User: The target is a DinB family protein from Bacteroidota.

Target sequence: MNSSEEDIRNSLKSLNRTVEELIYFFSQDFDFTKRINTHWNAKDILGHLVFWQESFERNLRCVATGVEPKVLKGKLSEVNKQSVDSTRDVDIDMLINRLKKAQTSIQKNILNTSVFLIPYKKGSRDYSRLEHLKIVDAHIKKHLKQLKKYI

Starting minibinder: MSEAERYLEELERLLDELEEVAERLEEAEESGGSEEEIEELYRRAESLRRRIARKVDEIERFFERTGGEGSEAHERFEEMYNSLPMDVLKR

Backbone model:
């Protein structure tokens, strides 16, 4: 296994731990209706994270299987609003199941050495497998830190 | 204008510029803009992402150095940080 593939496996390991930590956080007996930032409560943040995890999973899977992905487009603020609006009526247990399902698919497809570049969002360049793992890992860690500070 | 406010205004300006470039990229790709124009826009966006990442690091170090947690400026920074494009966060 070359150095590039070792880095991918290490970043995947980090993301797996981060996802497990997110799941554990939402298994606890907190008030998830508590507002965490100016726009969102804790449950909204979970929906937002699941939405982006599923976007990464979908784009990766499409590229890995030779299917043209339907890449998110438009202003980031509007996409982020959609991430919460589209998940607001989904209960936490279902969001966690969707997160686990997305992560399982990512674990499978991210190791495909024929996948080089994966789209992220219209208006951004395509990113490598390693770059995507780092983006998603950092994004979840950012929100976990915020959740732990204010819950 | 305080030093904290100057930092935040600089970050906000960079974020606005990146959004404008991203919108311009979407338009160019939809309308069949030249490969040269599209590549230049990508280079500009990458430069902006690096500048944003450095500015965020500077602001975090500023608040650590000055003990500014809990201030109105720090709260404003956290709001901007929450709105960051995720592809800035990778490092």
């Amino acid at each position: 296994m070359n150095s590039s593939e070792e880095d991918i496996r290490n970043s995947l390991k980090s993301l797996n731990r981060t996802v497990e930590e997110l799941i554990y956080f939402f298994s606890q007996d907190f008030d998830f209706t508590k507002r965490i930032n100016t726009h969102w409560n804790a449950k909204d943040i979970l929906g937002h994270l699941v939405f982006w995890q599923e976007s990464f999973e979908r784009n990766l899977r499409c590229v890995a299987t030779g299917v043209e992905p339907k890449v998110l487009k438009g202003k980031l603020s509007e996409v982020n609003k959609q991430s919460v609006d589209s998940t607001r009526d989904v209960d936490i247990d279902m969001l966690i199941n969707r997160l686990k399902k997305a992560q399982t698919s990512i674990q499978k497809n991210i190791l495909n050495t024929s996948v080089f570049l994966i789209p992220y969002k219209k208006g951004s360049r395509d990113y490598s497998r390693l770059e995507h793992l780092k983006i998603v890992d950092a994004h979840i860690k950012k929100h976990l830190k915020q959740l732990k500070k204010y819950i | 204008m305080s030093e904290a406010e100057r930092y935040l205004e600089e970050l906000e300006r960079l974020l606005d510029e990146l959004e404008e470039v991203a919108e311009r990229l979407e338009e160019a790709e939809e309308s069949g803009g030249s490969e040269e124009e599209i590549e230049e826009l990508y280079r500009r966006a990458e430069s902006l992402r690096r500048r944003i990442a450095r500015k965020v690091d500077e602001i975090e170090r500023f608040f650590e150095r000055t003990g500014g947690e809990g201030s109105e400026a720090h709260e404003r920074f956290e709001e901007m940080y929450n709105s960051l494009p995720m592809d800035v966060l990778k490092r």

Expert: All structures here, and all verdicts on whether binding rises, falls or holds, are computed rather than measured.

User: Would one expect the E79T and L89D mutant to bind less well than the starting design, our baseline?

Expert: Yes, much weaker binding is predicted. In the baseline, the binder's Glu79, on helix 3, rests against target Thr38, and its Leu89, in the tail loop, against target His139. The mutant has no reliable bound structure. Aspartate puts a charge where a hydrophobic side chain sat, but either replacement could be responsible.

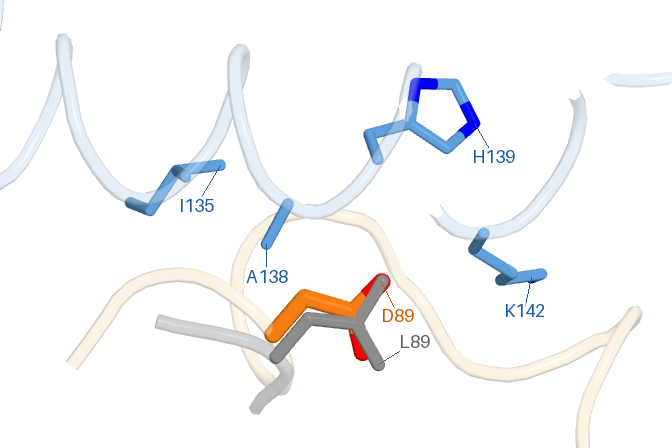
L89D overlaid on the baseline pose near target Ala138 and His139, with the old side chain gray, the new one orange and target residues blue. Here and below, any dashes link polar atoms that lie close in one sampled model; the text follows the consensus of the predictions, so the two can differ.

User: I need a binder at least as good as the baseline. Does E29R with K90E clear that bar?

Expert: No, it is predicted to fall far short. Binder Glu29 only grazes target Lys122, while Lys90 lies against target Ile135, close to the like charge of Arg125. Reversing that charge might seem helpful, yet the pair yields no dependable pose, and their effects cannot be separated.

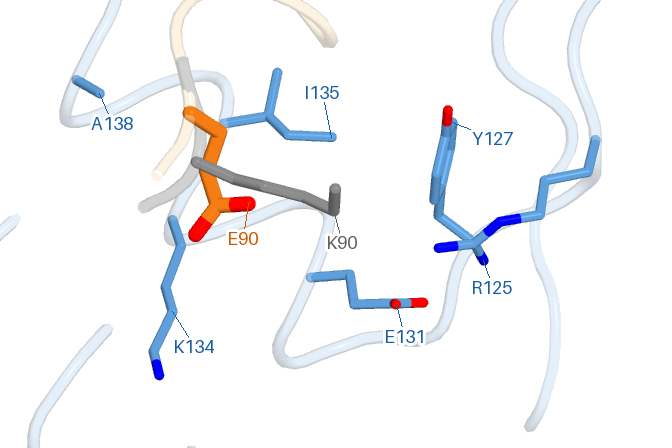
K90E with target Arg125, Glu131 and Ile135.

User: Categorise D87R: affinity-enhancing, affinity-reducing or affinity-neutral.

Expert: Strongly affinity-reducing, by prediction. Asp87, in the binder's tail, nestles among target Tyr120, Tyr127 and Ile135 and hydrogen-bonds to Ser124 and Tyr127. With arginine, the placement becomes uncertain. A long, positive side chain probably cannot replace a compact hydrogen-bond acceptor here.

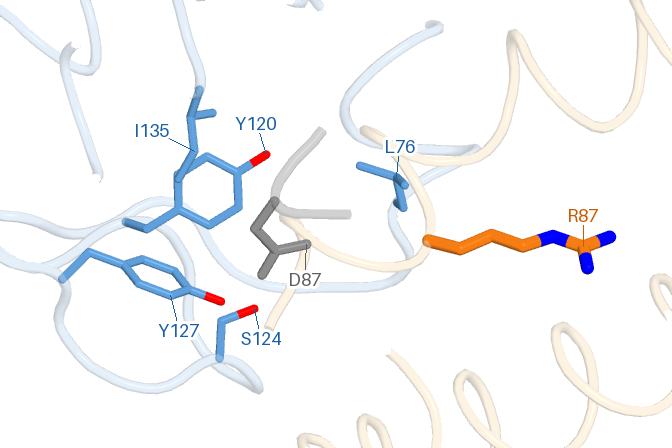
D87R overlaid on the baseline pose near target Tyr120, Ser124 and Tyr127.

User: Is L25K with N82K something I'd regret ordering, binding-wise?

Expert: Probably; predicted binding is far worse. Leu25, on binder helix 1, covers target Gly123, and Asn82, on helix 3, makes a backbone hydrogen bond to target Lys142. No credible complex emerges. Added positive charge may suit this lysine-rich surface poorly, though neither replacement is isolated.

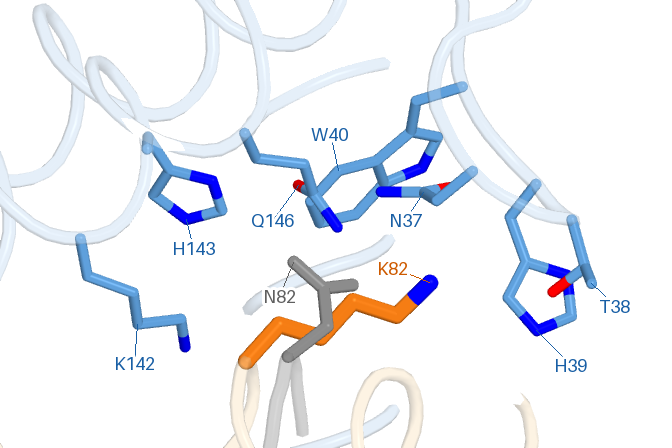
N82K overlaid on the baseline pose near target Trp40 and Lys142.

User: Should I anticipate weaker binding from R49V with E79H?

Expert: Yes, far weaker binding is anticipated. Arg49, on binder helix 2, hydrogen-bonds to target Ser124, which valine's side chain cannot do, and histidine alters the contact with target Thr38. The mutant's pose is unresolved, and either change could be the cause.

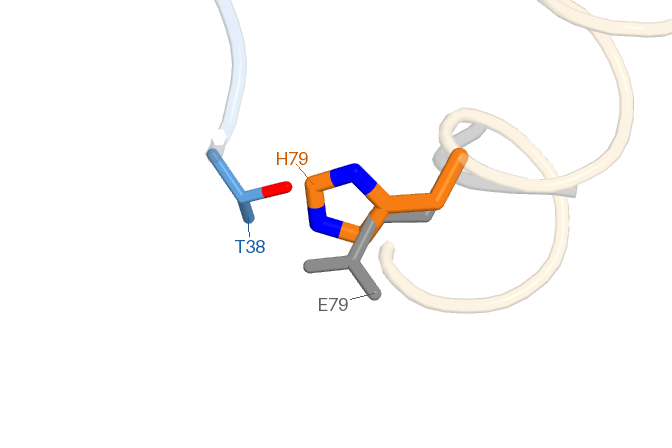
E79H overlaid on the baseline pose near target Thr38.

User: Does A22S at least match the baseline?

Expert: Yes, and it is predicted to surpass it. On binder helix 1, alanine and serine both sit against target Gly123. Serine stays small and offers a hydroxyl near exposed backbone, but the unchanged contact does not explain the gain. A22S joins the baseline.

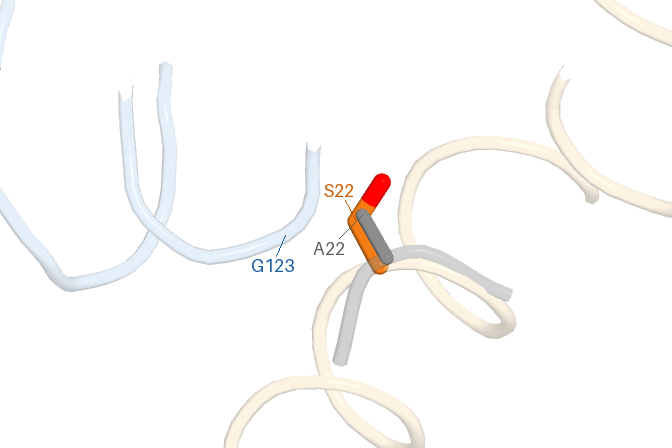
A22S beside target Gly123.

User: How would you categorise D87L?

Expert: As sharply affinity-reducing in the prediction, with no trustworthy pose. Leucine is close to aspartate in shape but cannot form its hydrogen bonds to target Ser124 and Tyr127. That suggests filling the space beside the tyrosines is not enough.

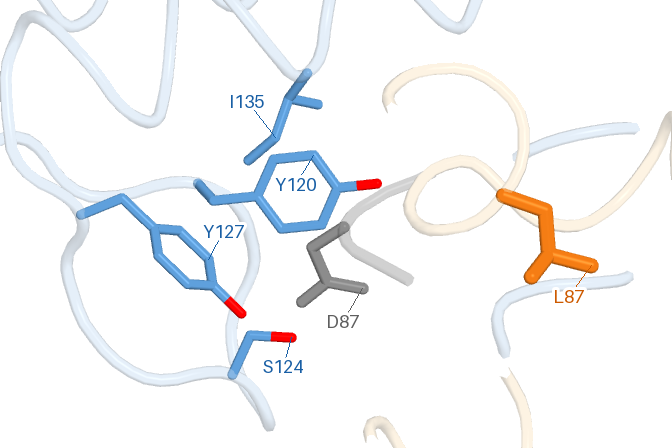
D87L overlaid on the baseline pose near target Tyr120, Ser124 and Tyr127.

User: Would I regret ordering E75D?

Expert: Not really; predicted binding is about unchanged. Neither acid makes a lasting target contact from this spot on binder helix 3, which may be why shortening is tolerated. Elsewhere, binder Arg49 loses a hydrogen bond to the backbone of target Gly123. The baseline keeps Glu75.

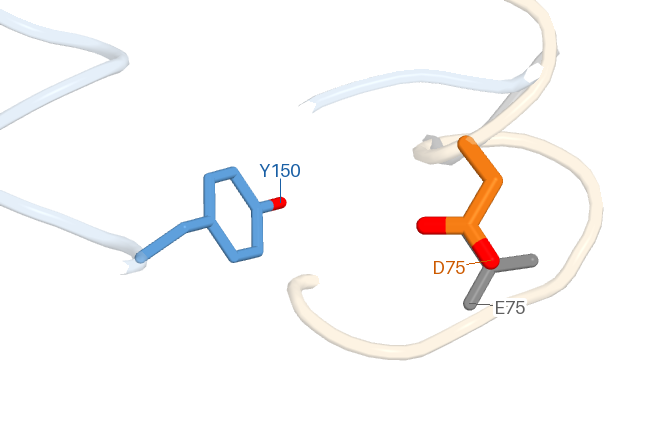
E75D with target Tyr150.

User: Would one expect E19I to bind less well than the baseline?

Expert: Yes, much less well, according to the prediction. Glu19, on binder helix 1, lies along target Lys75 and hydrogen-bonds to the backbone of Leu76. Isoleucine has neither the charge nor an acceptor for that bond, which may explain why no convincing pose remains.

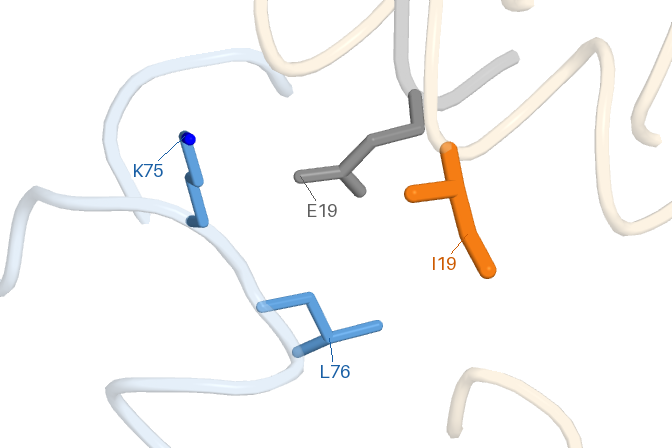
E19I beside target Lys75 and Leu76.

User: I still need baseline binding or better. Does L89F deliver?

Expert: Yes, it is predicted to do better. Binder Leu89 brushes target Ala138, His139 and Lys142; phenylalanine instead brushes Lys134, Ile135 and Ala138. Binder Asp87 also gains contact with Ile135. The larger ring may help seat the tail against this target helix, although its own contacts are light. L89F is carried forward.

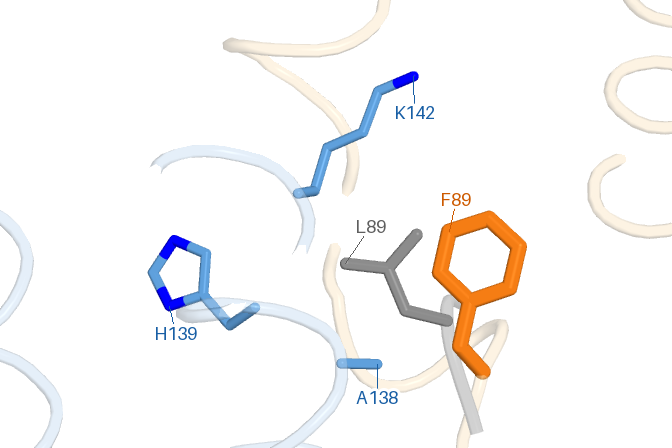
L89F near target Ala138, His139 and Lys142.

User: Which category does D87R fall into on this baseline?

Expert: Again strongly affinity-reducing, as computed. Aspartate's hydrogen bonds to target Ser124 and Tyr127 give way to an uncertain pose. The updated baseline apparently cannot make up for losing them.

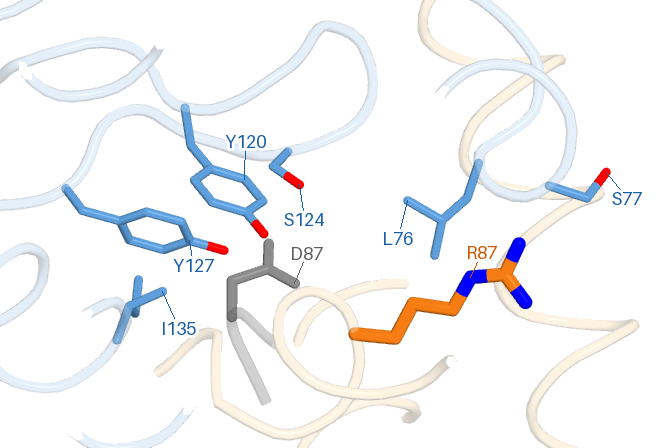
D87R overlaid on the baseline pose near target Ser124, Tyr127 and Ile135.

User: Is E46W an order I'd regret?

Expert: Probably; binding is expected to drop steeply. Glu46, on binder helix 2, lies against target Arg125 and forms a salt bridge with it. Tryptophan can stack on arginine in principle, but this mutant finds no reliable placement, suggesting that the charge pairing matters.

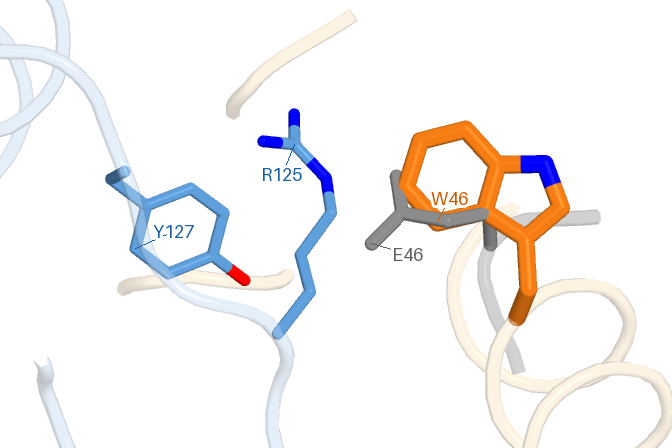
E46W beside target Arg125 and Tyr127.

User: Do you anticipate weaker binding from E46N with D87Q?

Expert: Yes, the prediction is far weaker. Binder Asn46 loses the salt bridge and only skims target Arg125 and Tyr127. Gln87 keeps the hydrogen bond to target Ser124 but loses the one to Tyr127. Binder Glu78 also lets go of target Lys149 and Tyr150, despite new helix 3 contacts nearby. Neutral amides seem poor substitutes for these acids, though the blame cannot be divided.

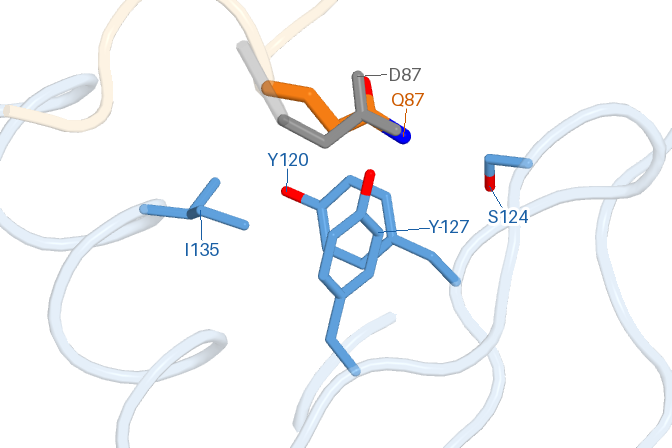
D87Q among target Tyr120, Ser124 and Tyr127.

User: Does K90R clear the bar set by the baseline?

Expert: No, it is predicted to fall short. Like lysine, the binder's arginine lies against target Tyr127, Glu131 and Ile135 and near the positive Arg125. It even adds a salt bridge to Glu131, so the contacts do not account for the decline.

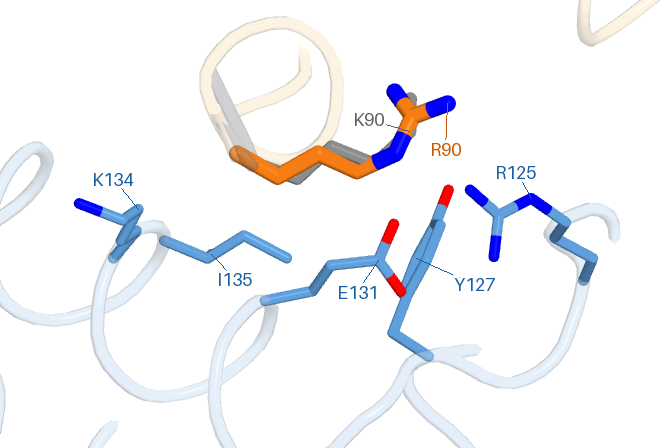
K90R near target Arg125, Glu131 and Ile135.

User: Categorise E79I.

Expert: Markedly affinity-reducing, by prediction. Binder Glu79 hydrogen-bonds to target Thr38, whereas isoleucine touches Asn37 and His39 instead. Helix 3 picks up other contacts, but binder Glu78 loses its salt bridge to target Lys149, and helix 2 loosens against target Ser124 and Arg125. The polar contact may help position the whole binder.

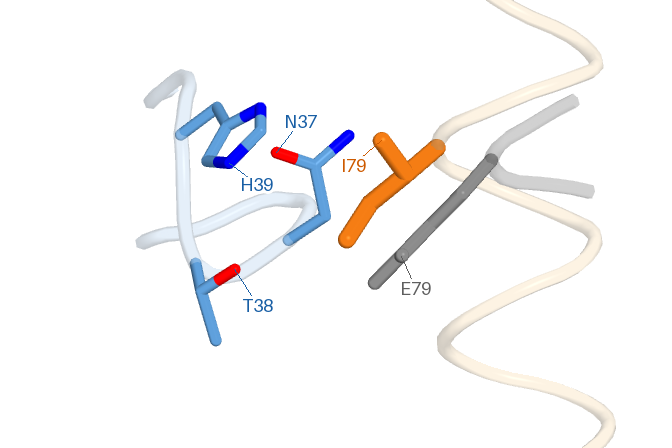
E79I beside target Asn37, Thr38 and His39.

User: Would I be sorry to order E46L with E79F?

Expert: Probably; modelled binding is far poorer, with no dependable pose. These hydrophobic side chains can form neither the salt bridge to target Arg125 nor the hydrogen bond to target Thr38. Both positions have also fared badly in single replacements, so both may contribute.

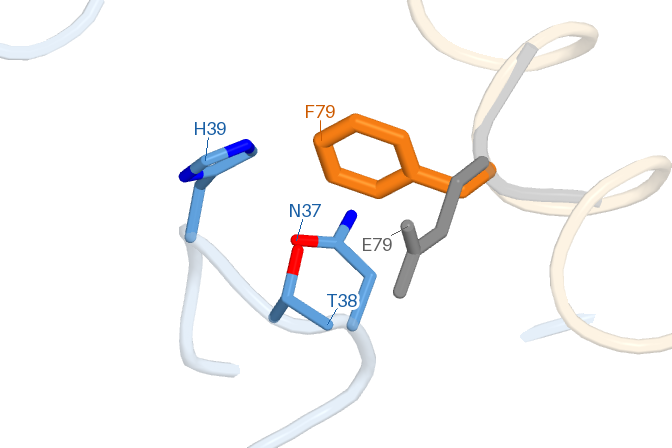
E79F overlaid on the baseline pose near target Asn37, Thr38 and His39.

User: Would one expect Y81R to weaken binding?

Expert: Yes, a large loss is predicted. Tyr81, on binder helix 3, rests against target Lys142. Arginine would replace that aromatic surface with a like charge, plausibly why the complex cannot be placed with confidence.

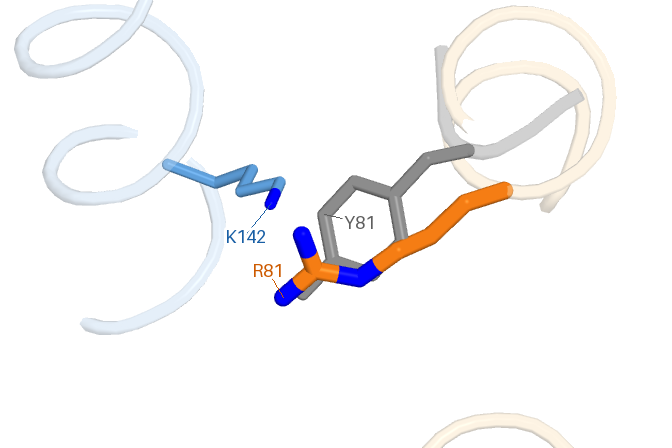
Y81R overlaid on the baseline pose near target Lys142.

User: Is Y42E with M86P at least as good as the baseline?

Expert: Yes, it is predicted to be better. On binder helix 2, Tyr42 touches target Ser124 and Arg125; glutamate keeps the Arg125 contact and brings a complementary charge. In the tail, Met86 touches target His139, while proline also reaches Trp52 and may stiffen the loop.

The pose shifts: binder Leu18 and Glu19 settle against target Leu76, and Glu19 hydrogen-bonds to the backbone of Ser77, while binder Glu26 and Arg49 give up some polar contacts. Both replacements are kept, and neither can be credited alone.

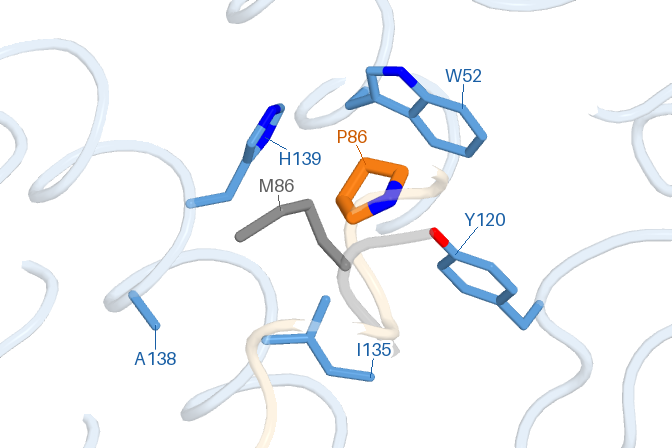
M86P near target Trp52 and His139.

User: Which design is best overall, and what does this target want?

Expert: The best carries A22S, Y42E, M86P and L89F. It has a confidently modelled interface and is predicted to bind far better than the start.

Final sequence: MSEAERYLEELERLLDELEEVSERLEEAEESGGSEEEIEELERRAESLRRRIARKVDEIERFFERTGGEGSEAHERFEEMYNSLPPDVFKR

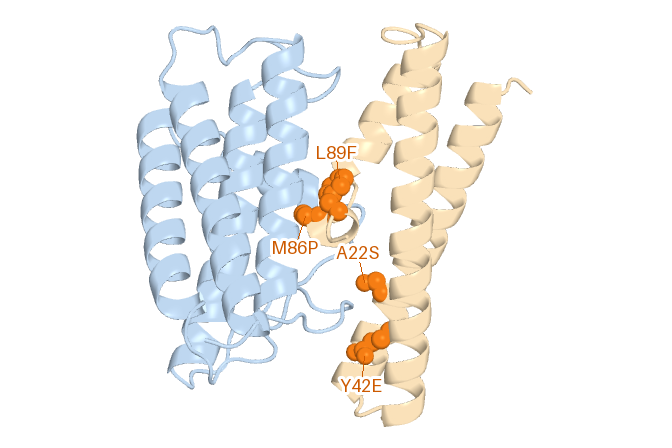
The final complex, with the target pale blue, the binder pale orange and the side chains that differ from the start as orange spheres.

The predictions favor acids at three binder positions where single replacements fare badly: Asp87 among target Tyr120, Tyr127 and Ile135, Glu46 paired with target Arg125, and Glu19 against the backbone of target Leu76 and Ser77. They also favor keeping Glu79 and aromatic Tyr81 on helix 3, although the shifted pose puts these against target His39 and Gln146, respectively.

Small, polar Ser22 suits target Gly123, whose backbone it hydrogen-bonds in the final model. Phe89 supplies hydrophobic surface against target Ala138, His139 and Lys142, and Glu42 and Pro86 are favored as a pair.

The predictions argue against trading the key acids for hydrophobic side chains, putting arginine at binder positions 81, 87 or 90, or assuming that an extra salt bridge means tighter binding.